Engineer: How does a small protein grip a surface where greasy methionines and valines lie among charged glutamates and exposed strand backbone? That is the problem posed by this FeS cluster biogenesis domain-containing protein from Bacillota.

The target sequence is: MIKVEISEDARDFILNRAEAVTVEAMMTCGGCFGLTMMPVVLEGEPSEPEKYEVIIADGIKVYILKEAVINPEGIRIFLEGNKFVYQELEVEGLRYSA

The starting minibinder, 83 residues long, is: GLNLPFVEVPDDKTGNVYRVDLELISESKDIYGLKAKWVLYDPVTGKKYEKIRGIFVIFNPKDDPDQRAEKLVKKVVREQLRQ

Structure prediction before any mutation:
């Protein structure tokens, strides 16, 4: 069973805006010769939910891409920044193998 | 299609907001290729210089590509600033 932890400030942030989040992989090109896969967390449900596993954490639906490799300690969703500059959802504890 | 000509990236370490200009350089079935460009200043010399990164955004055609692109651009820029 996938373990999902959501920090208190992230939980409040999500519940004020939506009731679901989606964890996906995105790619970037580091130095034009390599690709790096980065996990990101988006507000809302995915358009193709069958590609994801769904975990309920703290009353929030967390959609996690089925191809994700989850760290043994699970995934953690948290709020990055400070309230005076910015607040944005972040995720750690997973990667995608190519 | 993608309609995101720039992203403003606030950074709490520097207290700055970086304007990152985006150029769509390729588009295929489920991938946008973007060129991201922003300006930095050398703190010793005061000279400005540009940073340029290539970014690939994988998208489902039914999903909003703007939100995905913005999230990834911010993540890439912030990681660059923390090096």

Analyst: The binder meets that surface mainly with helix 1 and strand 5. All the structures and binding effects discussed here are computed predictions, and none has been measured. Each variant is compared with the working design, meaning the best one so far.

Engineer: What does Q67R do in the binder's helix?

Analyst: It scores far above the start and becomes the working design. The glutamine rests against target L42, whereas arginine forms salt bridges with target E43 and E88. Pairing with those acids plausibly drives the gain, although contacts also rearrange elsewhere, with binder W38 reaching target F33.

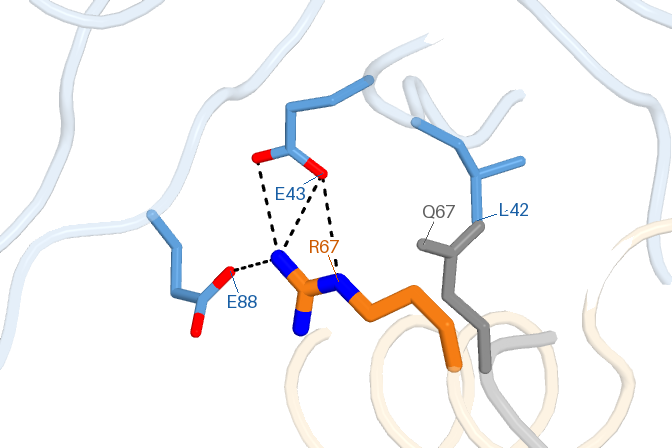
Q67R is shown with target L42, E43 and E88, with the old side chain gray, the new one orange and target residues blue. Only one of the repeated predictions is pictured each time, with dashes for its possible hydrogen bonds; the description keeps to bonds found in a majority of the models.

Engineer: What about V57D and N60V together, in strand 5?

Analyst: The pair is expected to help, and both are carried forward. The binder shifts, and the backbone at position 57 pairs with target C29 instead of M27, also bonding to T28. Position 60 trades hydrogen bonds to target E24, K51 and Y52 for nonpolar contact with M26, a natural partner for valine. Neither mutation can be credited alone.

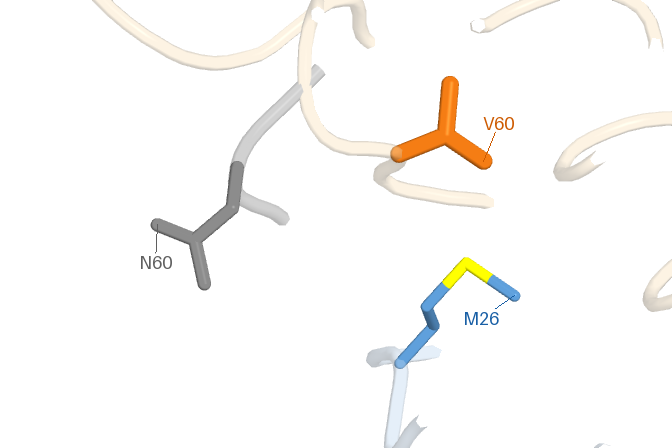
N60V is shown beside target M26, with the old binder laid onto the new pose.

Engineer: And F56A, on the same strand?

Analyst: It scores below the working design. The phenylalanine only grazes target T28, C29 and G30, and alanine still brushes the latter two. Binder D12 also loses its packing against target N82, but these small changes do not clearly explain the drop.

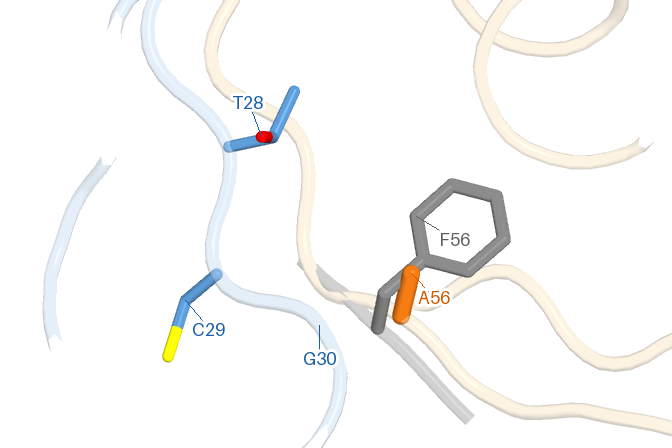
F56A is shown with target T28, C29 and G30.

Engineer: How do K71M and Q80I fare in the helix?

Analyst: They are predicted to weaken binding greatly, leaving no reliable placement for the binder. K71 lies across target V40 and L42 and hydrogen-bonds to the backbone of V41 and L89, while binder Q80 just skims target C32 and F33. Methionine lacks lysine's hydrogen-bonding amine, which may matter, but the two effects cannot be separated.

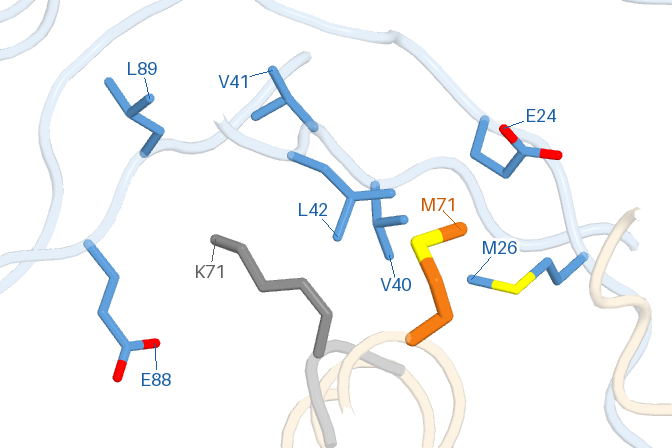
K71M is shown on the earlier design's pose, near target V40, V41, L42 and L89.

Engineer: What happens with K71W alone?

Analyst: That variant scores far below the working design, and its docking is uncertain. A rigid double ring probably fits poorly where the slender lysine reaches past target V40 and L42 to the backbone.

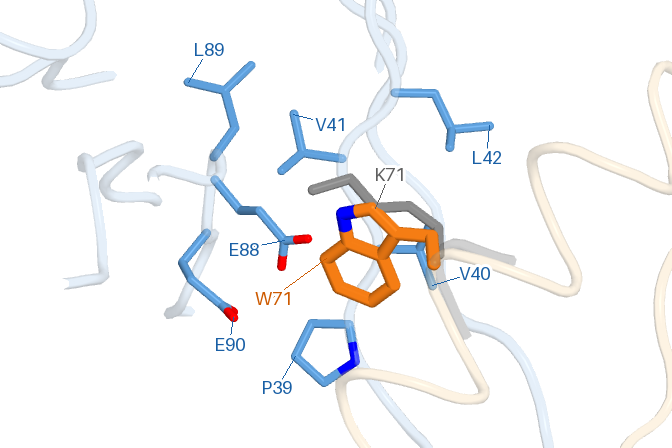
K71W is shown among target V40, V41, L42 and L89.

Engineer: And a smaller side chain there, K71V?

Analyst: It is expected to hurt. Valine keeps the packing against target V40 and L42 but gives up the hydrogen bonds to V41 and L89. This suggests that nonpolar contact is only part of what lysine supplies.

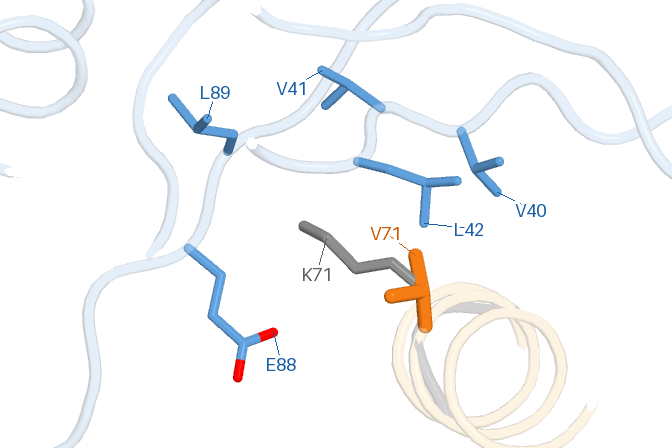
K71V is shown with target V40, V41, L42, E88 and L89.

Engineer: Back on strand 5, what comes of F56T with I58H?

Analyst: Predicted binding is about the same, so the working design stays. Threonine sits against target G30, and histidine, like isoleucine, hardly reaches target M27 and T28. Such peripheral positions seem able to accept these polar residues.

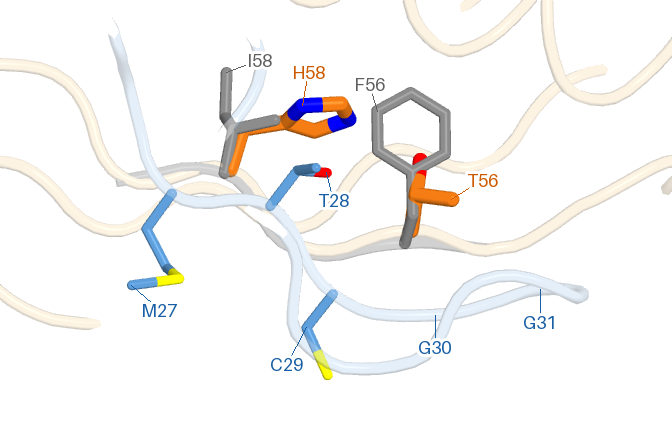
F56T and I58H are shown along the target stretch from M27 to G31.

Engineer: What about D11N in strand 1, combined with I58L?

Analyst: This variant scores level with the working design and is not kept. Position 11 loses a faint contact with target V85, and leucine remains at the fringe of target M27 and T28. Neither side chain appears to contribute much to the interface.

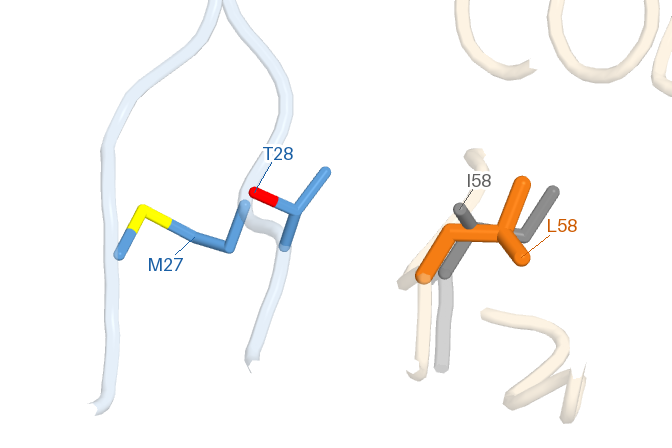
I58L is shown beside target M27 and T28.

Engineer: How does P10W do, also in strand 1?

Analyst: It is predicted to bind more weakly. Proline nestles against target Y86, while tryptophan meets V85 instead, and nearby binder D12 loses contacts with target G81 and N82. The larger ring may push that binder loop out of position.

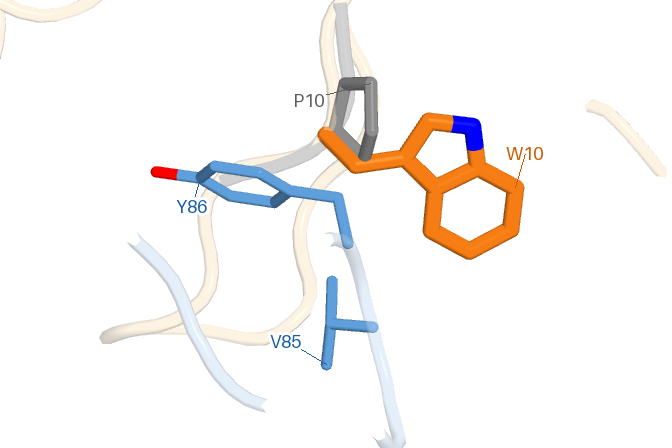
P10W is shown with target V85 and Y86.

Engineer: Suppose D57S in strand 5 comes with R68M in the helix?

Analyst: Together they are expected to hurt badly, and no dependable complex emerges. R68 forms a salt bridge with target E24, hydrogen-bonds to Y52 and lies over M26 and L42. Methionine could offer only the packing. Since binder D57 bonds through its backbone, the arginine is the likelier loss, though this pair cannot establish that.

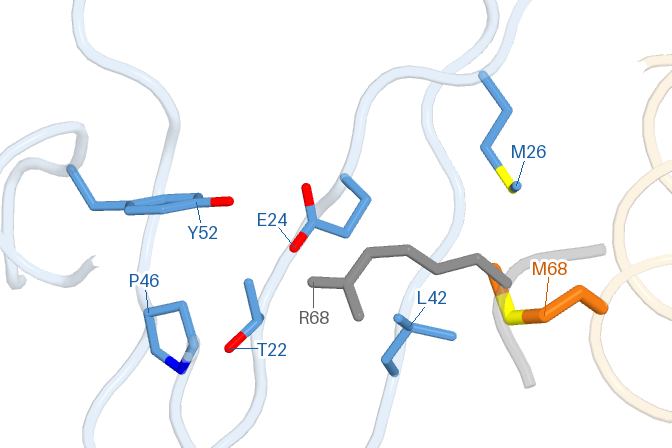
R68M is shown near target E24, M26, L42 and Y52.

Engineer: Further along the helix, what does K75Y do?

Analyst: It scores below the working design. Tyrosine preserves packing with target M38, P39 and E90, but loses the salt bridge to E90 and the hydrogen bonds to the backbone of P39 and V91. Binder R82 picks up a bridge to target E90, apparently without making up the difference.

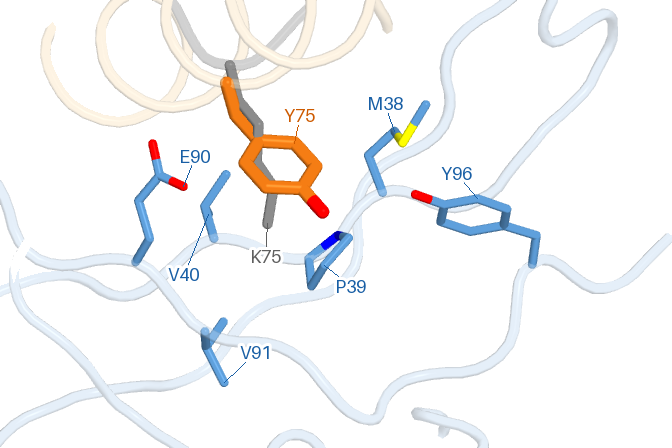
K75Y is shown with target M38, P39, E90 and V91.

Engineer: What about R67Q, which restores the starting residue?

Analyst: It is predicted to bind more tightly and becomes the working design. In the shifted pose, arginine no longer has its salt bridges, and either residue touches target L42 and bonds to the backbone of E43. Arginine's advantage therefore seems to depend on the pose. Elsewhere, binder D63, K75 and V76 gain packing on target S47, V40 and M38, respectively, while binder K71 and K75 lose hydrogen bonds to target L89 and V91. The exact source of the gain is unclear.

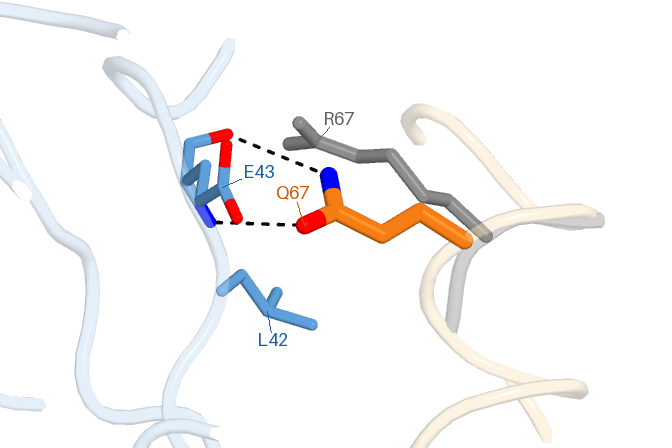
R67Q is shown beside target L42 and E43.

Engineer: On that background, how does K71L fare?

Analyst: Weaker binding is predicted. Leucine retains target L42 but loses V40, and binder D63 loses its hydrogen bonds to target S47. Lysine shows only packing in this working design, so its earlier bonds to the target backbone cannot be the whole explanation. Its reach, or its charge near an acidic surface, may also count.

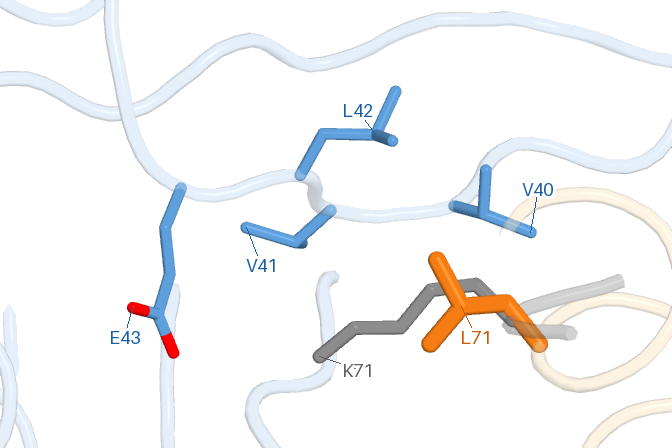
K71L is shown with target V40, V41, L42 and E43.

Engineer: And at the next helix position, L72Q?

Analyst: That scores far below the working design. Leucine sits against target M26 and M38. Glutamine keeps the first and adds hydrogen bonds to target T28 and the backbone of M27, but binder I55 and D57 lose backbone bonds to target G31 and T28. A polar amide seems ill suited between methionines, and may disturb the neighboring strand pairing.

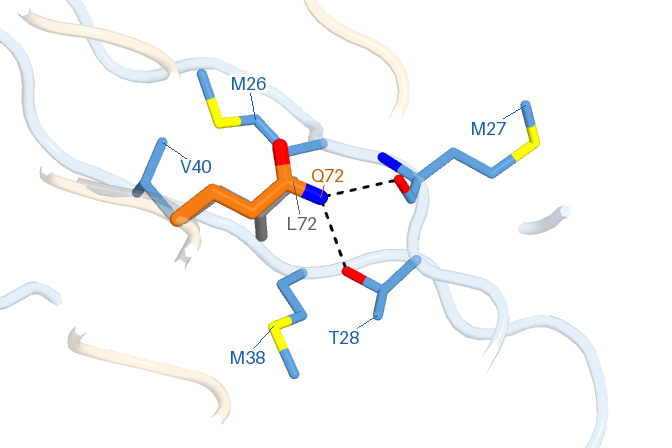
L72Q is shown among target M26, M27, T28 and M38.

Engineer: What does R68Y do by itself?

Analyst: It is expected to hurt severely, with no trustworthy bound arrangement. Tyrosine can pack and hydrogen-bond, but cannot replace the salt bridge to target E24. Both variants that remove this arginine fare very poorly, consistent with a need for its charge and length.

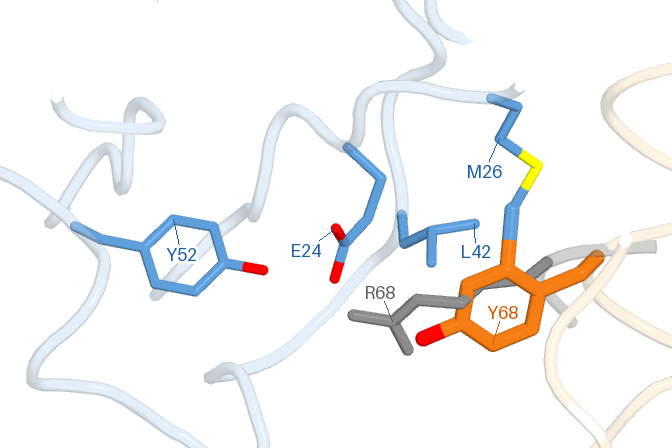
R68Y is shown with target E24, M26, L42 and Y52.

Engineer: How about R78L, later in the helix?

Analyst: The variant is predicted to bind much more weakly. Arginine leans on target Y86 and pairs with E88, while leucine makes no lasting contact. Binder K71 gains a bridge to target E88, but that apparently cannot substitute for a side chain serving both the ring and the acid.

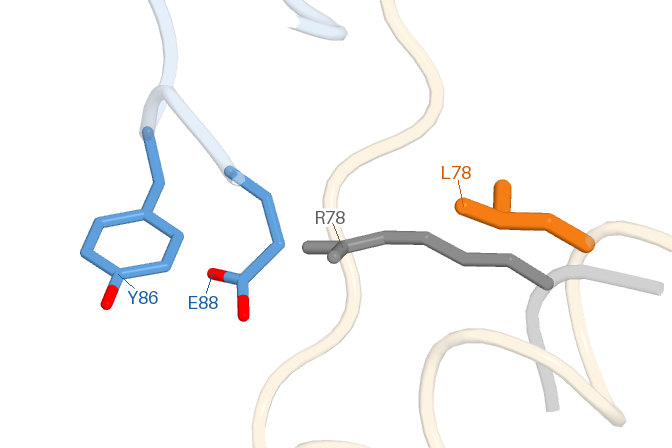
R78L is shown beside target Y86 and E88.

Engineer: And R82E, one helical turn on?

Analyst: It scores below the working design. The salt bridge with target E80 disappears, and glutamate finds no steady partner, plausibly because like charges repel. The backbone bond between binder I55 and target G31 is lost too.

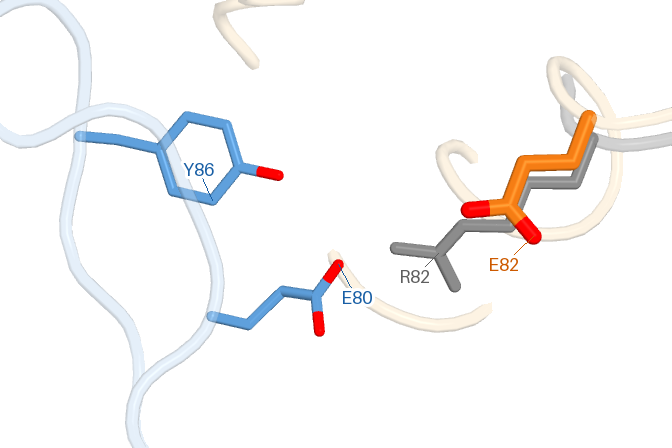
R82E is shown with target E80 and Y86.

Engineer: What comes of D12E in the loop after strand 1, together with K71H?

Analyst: Predicted binding falls sharply, and the binder has no well-defined placement. D12 bonds to the backbone of target N82 and fits against N82, V85 and Y86, an arrangement that an extra carbon could upset. Histidine is shorter than lysine and mostly neutral, so it may sit poorly over target V40 and L42. Either mutation, or both, could be responsible.

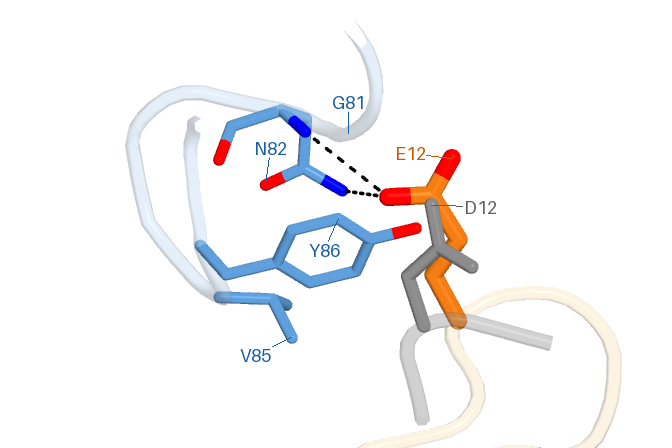
D12E is shown near target G81, N82, V85 and Y86.

Engineer: Which design ranks highest overall?

Analyst: The one carrying V57D and N60V, with glutamine back at position 67. It scores far above the start, and its interface is predicted with confidence.

Its sequence is: GLNLPFVEVPDDKTGNVYRVDLELISESKDIYGLKAKWVLYDPVTGKKYEKIRGIFDIFVPKDDPDQRAEKLVKKVVREQLRQ

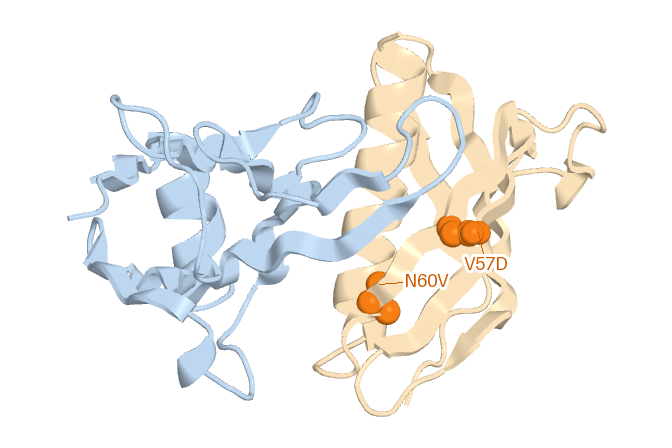
The whole final complex is shown with the target pale blue, the binder pale orange and side chains that differ from the start as orange spheres.

Engineer: So what does this target want from a binder?

Analyst: The predictions favor a helix with long, positive side chains around a nonpolar center. Binder R68, K75, R78 and R82 pair with target E24, E90, E88 and E80, respectively, and the first three also pack against nonpolar or aromatic neighbors. Binder L72 covers the two methionines, and lysine at binder position 71 outranks every replacement tried. The preference at position 67 depends on the pose, with glutamine favored in the final one.

Alongside the helix, binder I55, D57 and F59 pair through their backbones with target G31, C29 and M27, while binder V60 touches target M26. Binder position 58 tolerates some variety, and 56 accepts threonine alongside I58H, though alanine alone scores lower. The compact binder residues P10 and D12 fit the target loop around V85 and Y86.

The predictions argue against removing or reversing the charges at binder positions 68, 71, 75, 78 and 82, putting a polar group at 72, or placing a bulky ring at 10 or 71.